Engineer: The target is the lectin from Trametes cubensis: MSGRFVVVNNSSAPVYAFVSKYSYAQGSDAWYSIPAGAADVWARDNWELIAFTIGDDNRAGVYVKVNKTVIYNSISDLVIVN

The starting antibody Fv, numbered sequentially along each chain: VH: EVQLVQSGAEVKKPGASVKVSCKASGYTRNDGFFYWVRQAPGQGLEWIGEIDQAGGKANFNEKFKSRATLTVDTSTSTAYLELSSLRSEDTAVYYCARRAFFDYWGQGTLVTVSS VL: DIQMTQSPSSLSASVGDRVTITCKASQNINGLLAWFQQKPGKAPKGLIRSFGGLESGVPSRFSGSGSGTDFTLTISSLQPEDFATYYCQQEYSYPWTFGQGTKVEIK

Analyst: Every structure here is computed, and every verdict on binding comes from a predicted interface rather than a measurement.

Engineer: If we make VH F102D, do we lose predicted affinity?

Analyst: Yes, it falls sharply, and no reliable binding pose emerges. VH Phe102, in CDR-H3, has no stable contact with the target, so contacts don't explain the loss. Its ring may support the loop or the VH–VL pairing in a way a charged aspartate cannot.

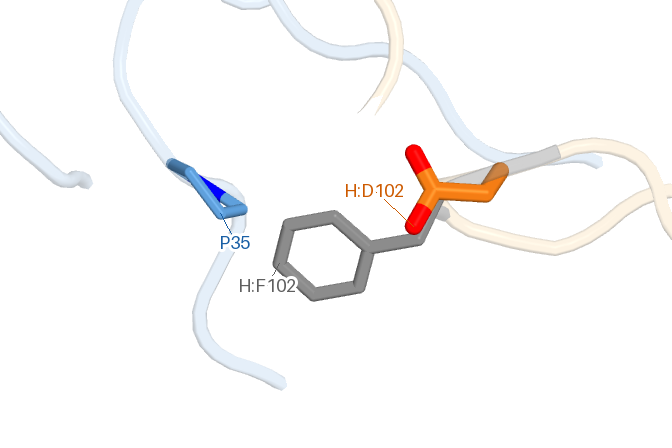
VH F102D beside target Pro35, with the old side chain gray, the new one orange and target residues blue. Here and below, any dashes link polar atoms that lie close in one sampled model; the text goes by what most predictions agree on, which may be fewer bonds.

Engineer: Is VH A100P a gain or a loss for binding, in your view?

Analyst: A large predicted loss. VH Ala100 rests against target Asp40, whereas the proline candidate has no convincing pose. Proline restricts the backbone and removes its amide hydrogen, which this short CDR-H3 may not tolerate.

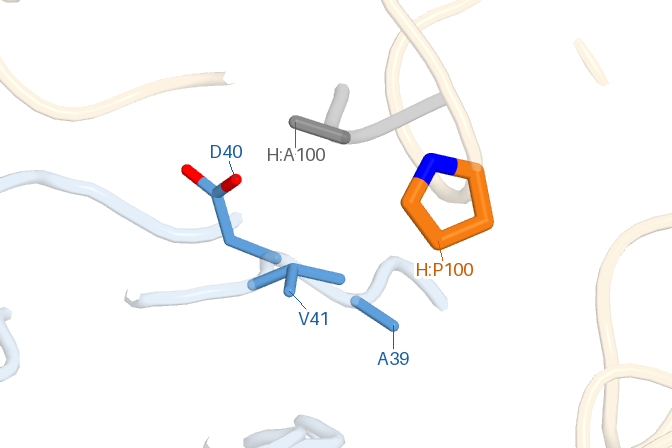
VH A100P overlaid on the template's pose, with target Ala39, Asp40 and Val41.

Engineer: Say we put D52M into VH. Gain, loss, or no real change?

Analyst: Loss, and a heavy one, in the prediction. VH Asp52, in CDR-H2, hydrogen-bonds to target Tyr24 and lies against that ring and Ala43. With methionine the complex cannot be placed confidently. Perhaps a flexible, nonpolar chain offers too little in exchange for the hydrogen bond.

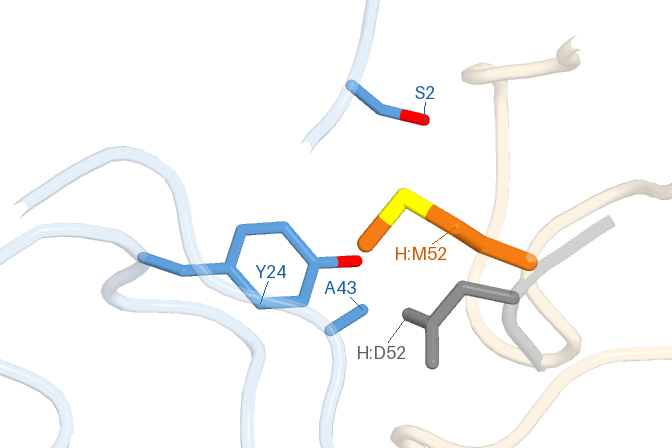
VH D52M with target Ser2, Tyr24 and Ala43.

Engineer: Does binding get worse or better with VH N59D?

Analyst: Most likely neither, by the prediction, so the template stays. Like the asparagine, aspartate touches target Met1 and Ser2 and hydrogen-bonds to the Ser2 backbone. The two are nearly the same shape, and the added charge seems to matter little.

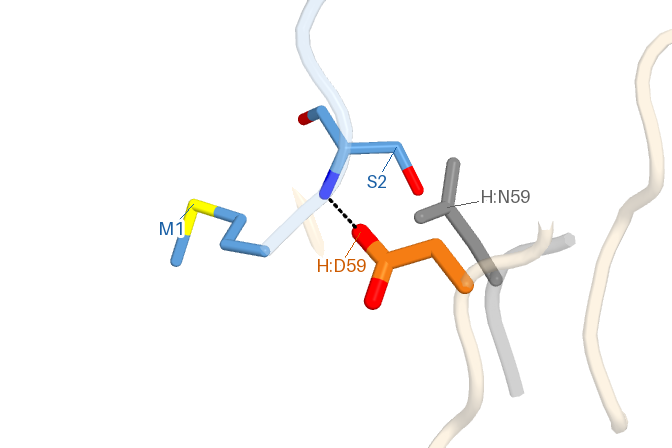
VH N59D with target Met1 and Ser2.

Engineer: Does VH F101S strengthen or weaken the complex?

Analyst: It weakens the modelled complex. VH Phe101 has no persistent target contact, while serine reaches target Pro35 and forms a backbone-to-backbone hydrogen bond with Ala39. However, VH Ala100 comes away from target Asp40. I suspect the ring helps shape CDR-H3, and the new contacts don't compensate for removing it.

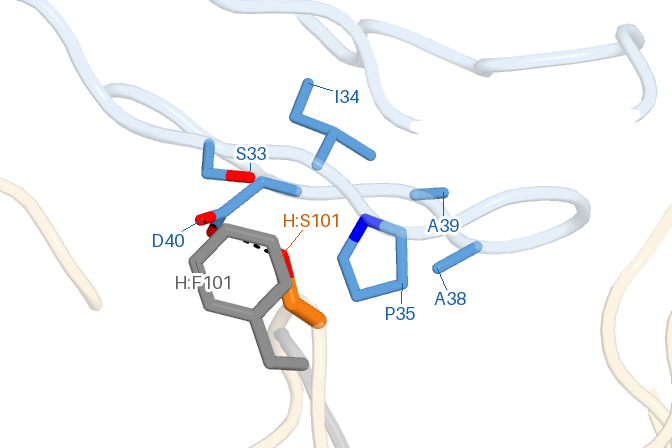
VH F101S with target Pro35, Ala39, Asp40 and their neighbours.

Engineer: If we make VH F101D instead, do we lose affinity?

Analyst: Yes, predicted affinity falls. Aspartate also meets target Pro35, but it brings a negative charge close to Asp40. Repulsion may contribute, though neutral serine fares poorly too, so the missing ring is the likelier common cause.

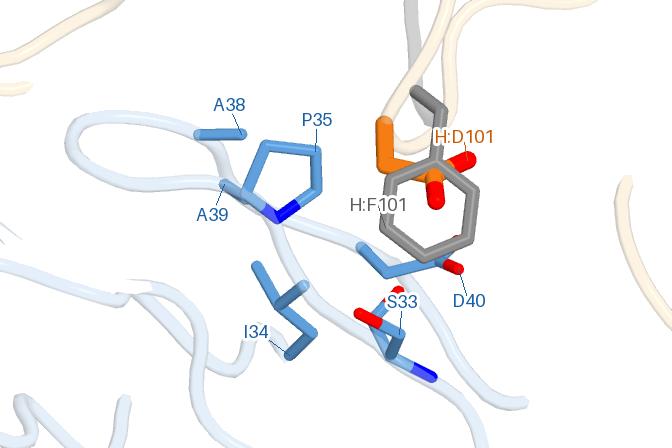
VH F101D with target Pro35, Asp40 and nearby residues.

Engineer: Would you call VH D52W a gain or a loss?

Analyst: A predicted gain, and this candidate becomes the template. Tryptophan gives up aspartate's hydrogen bond to target Tyr24 but forms one to Ser2, and its packing extends from Tyr24 and Ala43 to Ser2, Arg44 and Asp45. VH Asn30 also gains hydrogen bonds to target Gln26 and Ser28, while VH Lys57 leaves Tyr24. Given the methionine result, I infer that the site favors a broad ring that can still hydrogen-bond, beyond mere hydrophobicity.

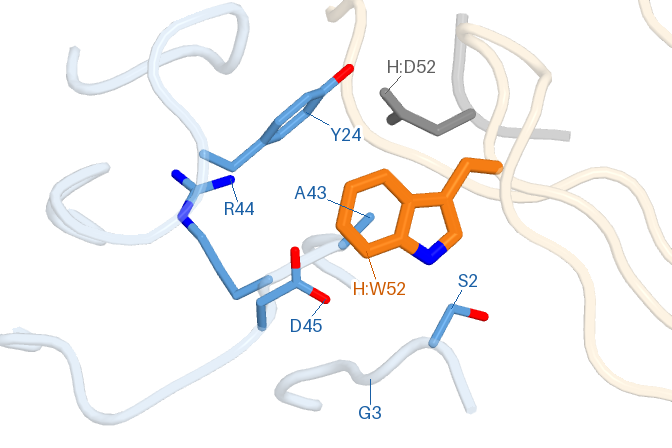
VH D52W with target Ser2, Gly3, Tyr24, Ala43, Arg44 and Asp45.

Engineer: Say we introduce VL Y94R. Gain, loss, or no real change?

Analyst: A computed loss. VL Tyr94, in CDR-L3, leans on target Met1. Arginine drops that contact and sits near target Arg4, where the two positive charges probably repel. VL Leu32 also loses touch with target Val81.

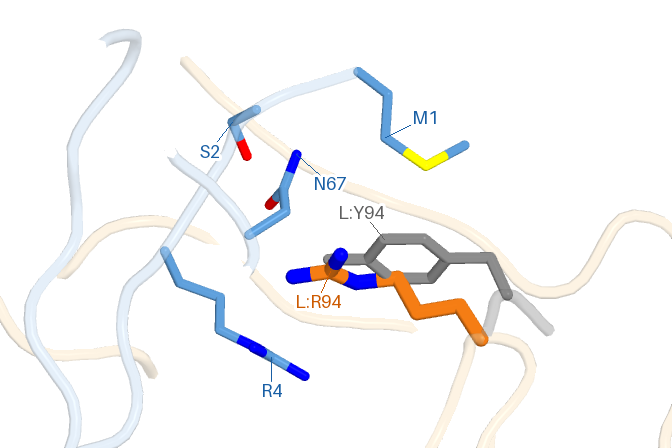
VL Y94R with target Met1, Ser2, Arg4 and Asn67.

Engineer: Is binding worse or better with VL G31I?

Analyst: Better, the prediction says, so the template now carries this substitution too. VL Gly31, in CDR-L1, makes no lasting target contact, whereas isoleucine settles against target Asn10 and Ile71, plausibly filling empty space with nonpolar surface. VL Phe51 shifts from target Ile71 to Gly37, and VH Trp52 gains a hydrogen bond to the backbone of target Gly3.

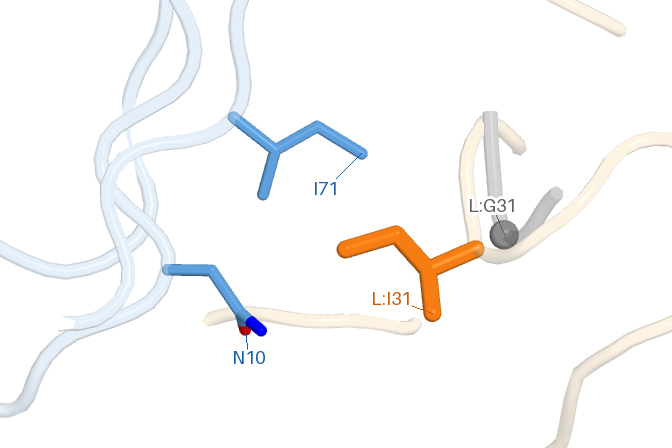
VL G31I with target Asn10 and Ile71, the earlier binder overlaid on the new pose.

Engineer: Does VH R29I strengthen or weaken the complex?

Analyst: It greatly weakens the predicted complex. VH Arg29, in CDR-H1, forms a salt bridge with target Asp40, hydrogen-bonds to the Val41 backbone and lies along Ser28, Tyr32 and Trp42. Isoleucine, short and uncharged, keeps none of this. Neighbouring VH Asn30 also loses hydrogen bonds, which suggests that the arginine anchors the loop.

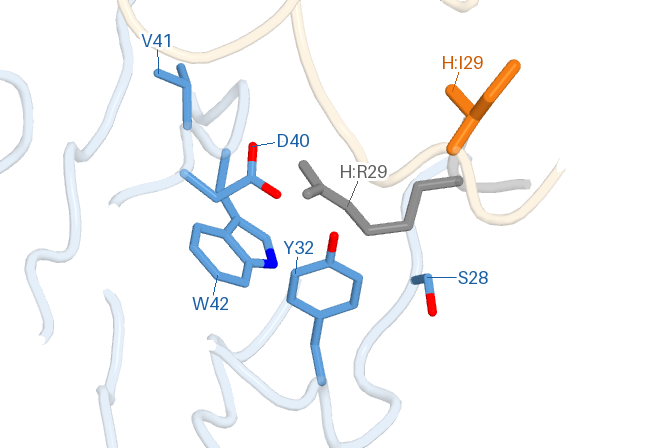
VH R29I with target Ser28, Tyr32, Asp40, Val41 and Trp42.

Engineer: If we make VL F51V, do we lose affinity?

Analyst: No, predicted affinity is kept, and the template is unchanged. VL Phe51, in CDR-L2, touches target Val8, Asn10 and Gly37, while the smaller valine has no regular partner. Those ring contacts apparently contribute little.

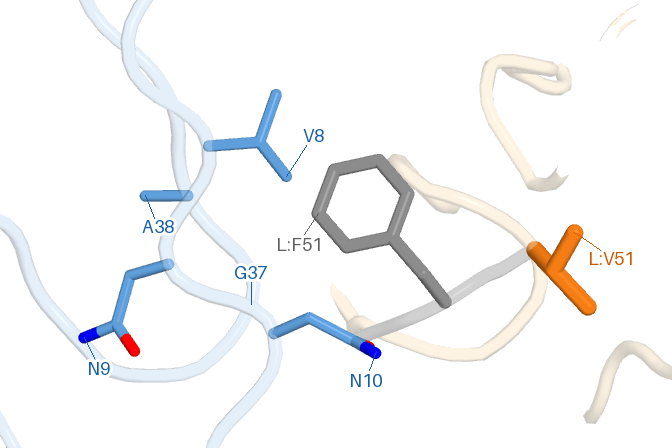
VL F51V with target Val8, Asn9, Asn10, Gly37 and Ala38.

Engineer: How do you read VL L32S, as a gain or a loss?

Analyst: As a large predicted loss. VL Leu32 sits on target Thr69 and Ile71, whereas serine only grazes Asn82. Contacts rearrange elsewhere too, and VH Trp52 loses its bond to target Gly3. A small polar side chain probably leaves this strand surface uncovered and lets the binder shift.

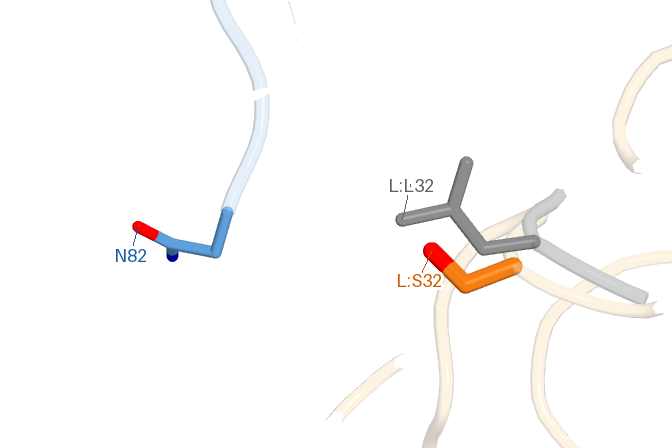
VL L32S with target Asn82, the earlier binder overlaid on the new pose.

Engineer: Say we build in VL F51M. Gain, loss, or no real change?

Analyst: No real change is predicted, so we keep the template. Methionine holds none of the ring's contacts with target Val8, Asn10 and Gly37, again at no evident cost.

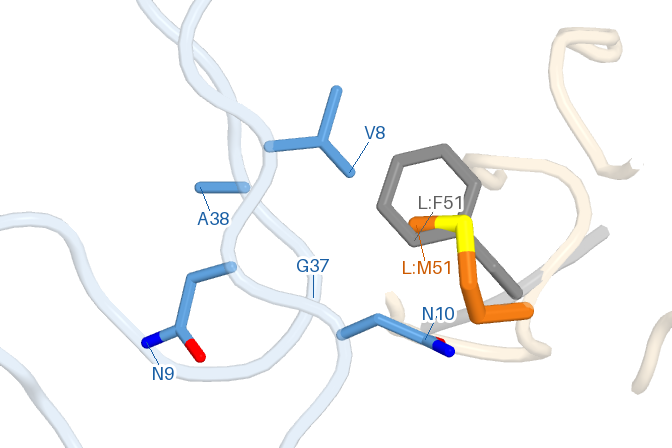
VL F51M with target Val8, Asn9, Asn10, Gly37 and Ala38.

Engineer: Does VH A54G make binding worse or better?

Analyst: Better, as modelled, and it joins the template. Alanine and glycine alike only brush target Tyr24, and VH Phe101 loses a contact it has picked up with target Val6, so contacts don't account for the gain. Glycine's backbone freedom may ease the CDR-H2 turn near VH Trp52.

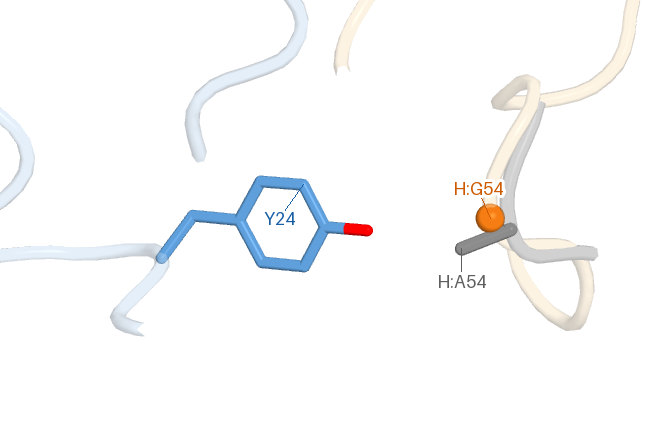
VH A54G with target Tyr24.

Engineer: Does VL F51R strengthen or weaken the complex?

Analyst: It does neither in the prediction, and the template stands. Phenylalanine meets target Asn10 and Gly37, while arginine just skims Asn10. Elsewhere VH Arg99 gains a salt bridge to target Asp40 and VH Asn30 leaves Gly27, with no net benefit.

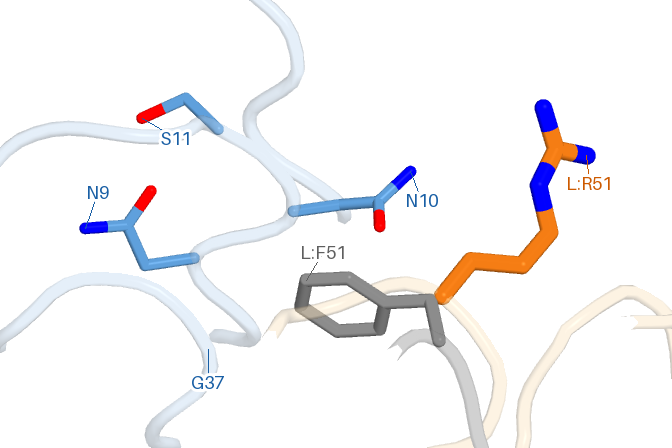
VL F51R with target Asn9, Asn10, Ser11 and Gly37.

Engineer: If we make VH N59Y, do we lose affinity?

Analyst: Yes, predicted affinity drops steeply. VH Asn59 hydrogen-bonds to both the backbone and side chain of target Ser2. Tyrosine still touches target Met1 and Ser2 but trades those bonds for one to the Gly3 backbone, and VH Trp52 loses its packing on Ser2. Since aspartate is tolerated in the earlier candidate, bulk seems the likely problem.

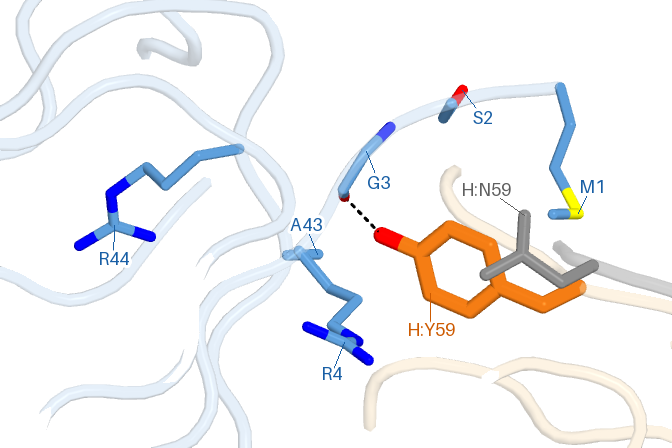
VH N59Y with target Met1 to Arg4, Ala43 and Arg44, the earlier binder overlaid on the new pose.

Engineer: In your view, is VL F51S a gain or a loss?

Analyst: Seemingly neither, a wash in the prediction, so it is not carried forward. Serine gives up the contacts with target Asn10 and Gly37. With nonpolar, charged and small polar replacements all faring alike, this position looks peripheral.

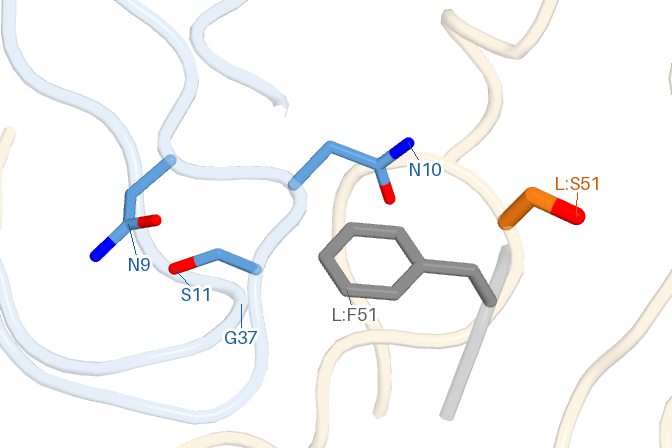
VL F51S with target Asn9, Asn10, Ser11 and Gly37.

Engineer: Say we engineer D31Y into VH. Gain, loss, or no real change?

Analyst: A severe predicted loss. VH Asp31 nestles against target Tyr24, Gly27 and Ser28, hydrogen-bonds to the Ser28 backbone and makes a salt bridge with Arg44. Its own backbone bonds to that of target Ala43. The tyrosine candidate yields no dependable pose, probably because it removes the charge and crowds a snug site.

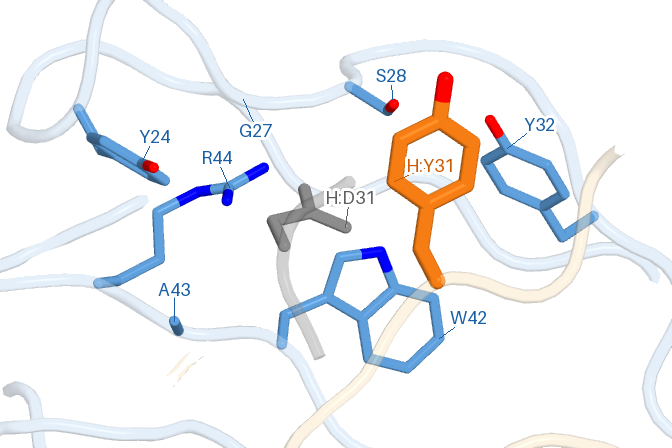
VH D31Y overlaid on the template's pose, with target Tyr24, Ser28, Ala43, Arg44 and their neighbours.

Engineer: Which design comes out best overall?

Analyst: The one with VH D52W, VH A54G and VL G31I. It is predicted to bind far better than the start, with a confidently modelled interface: VH: EVQLVQSGAEVKKPGASVKVSCKASGYTRNDGFFYWVRQAPGQGLEWIGEIWQGGGKANFNEKFKSRATLTVDTSTSTAYLELSSLRSEDTAVYYCARRAFFDYWGQGTLVTVSS VL: DIQMTQSPSSLSASVGDRVTITCKASQNINILLAWFQQKPGKAPKGLIRSFGGLESGVPSRFSGSGSGTDFTLTISSLQPEDFATYYCQQEYSYPWTFGQGTKVEIK

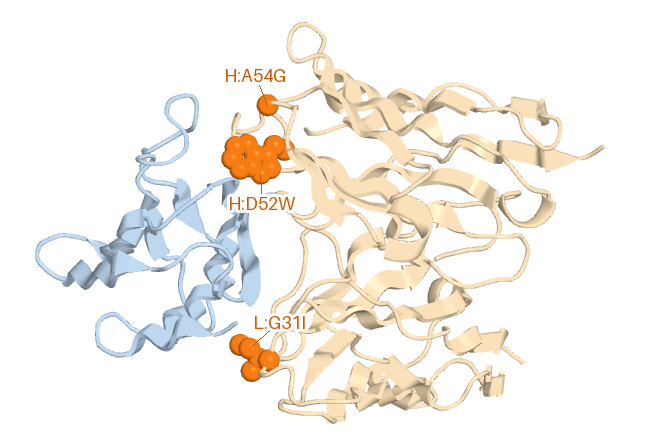
The whole final complex, with the target pale blue, the binder pale orange and the substituted side chains as orange spheres.

Engineer: What does this target want from a binder?

Analyst: The predictions favor complementary charges in CDR-H1, with VH Arg29 facing target Asp40 and VH Asp31 facing Arg44. In CDR-H2 they favor tryptophan at VH 52, spread across target Ser2, Tyr24 and Ala43 to Asp45, along with glycine at VH 54 and a compact hydrogen-bonding residue at VH 59 for target Ser2. Aliphatic side chains at VL 31 and 32 suit the surface around target Asn10, Thr69 and Ile71, while VL 51 accepts varied chemistry.

They disfavor bulky rings at VH 31 and 59, methionine at VH 52, proline at VH 100, and like charges next to target Arg4 or Asp40. They also favor keeping VH Phe101 and Phe102, which seem to matter even without steady target contacts.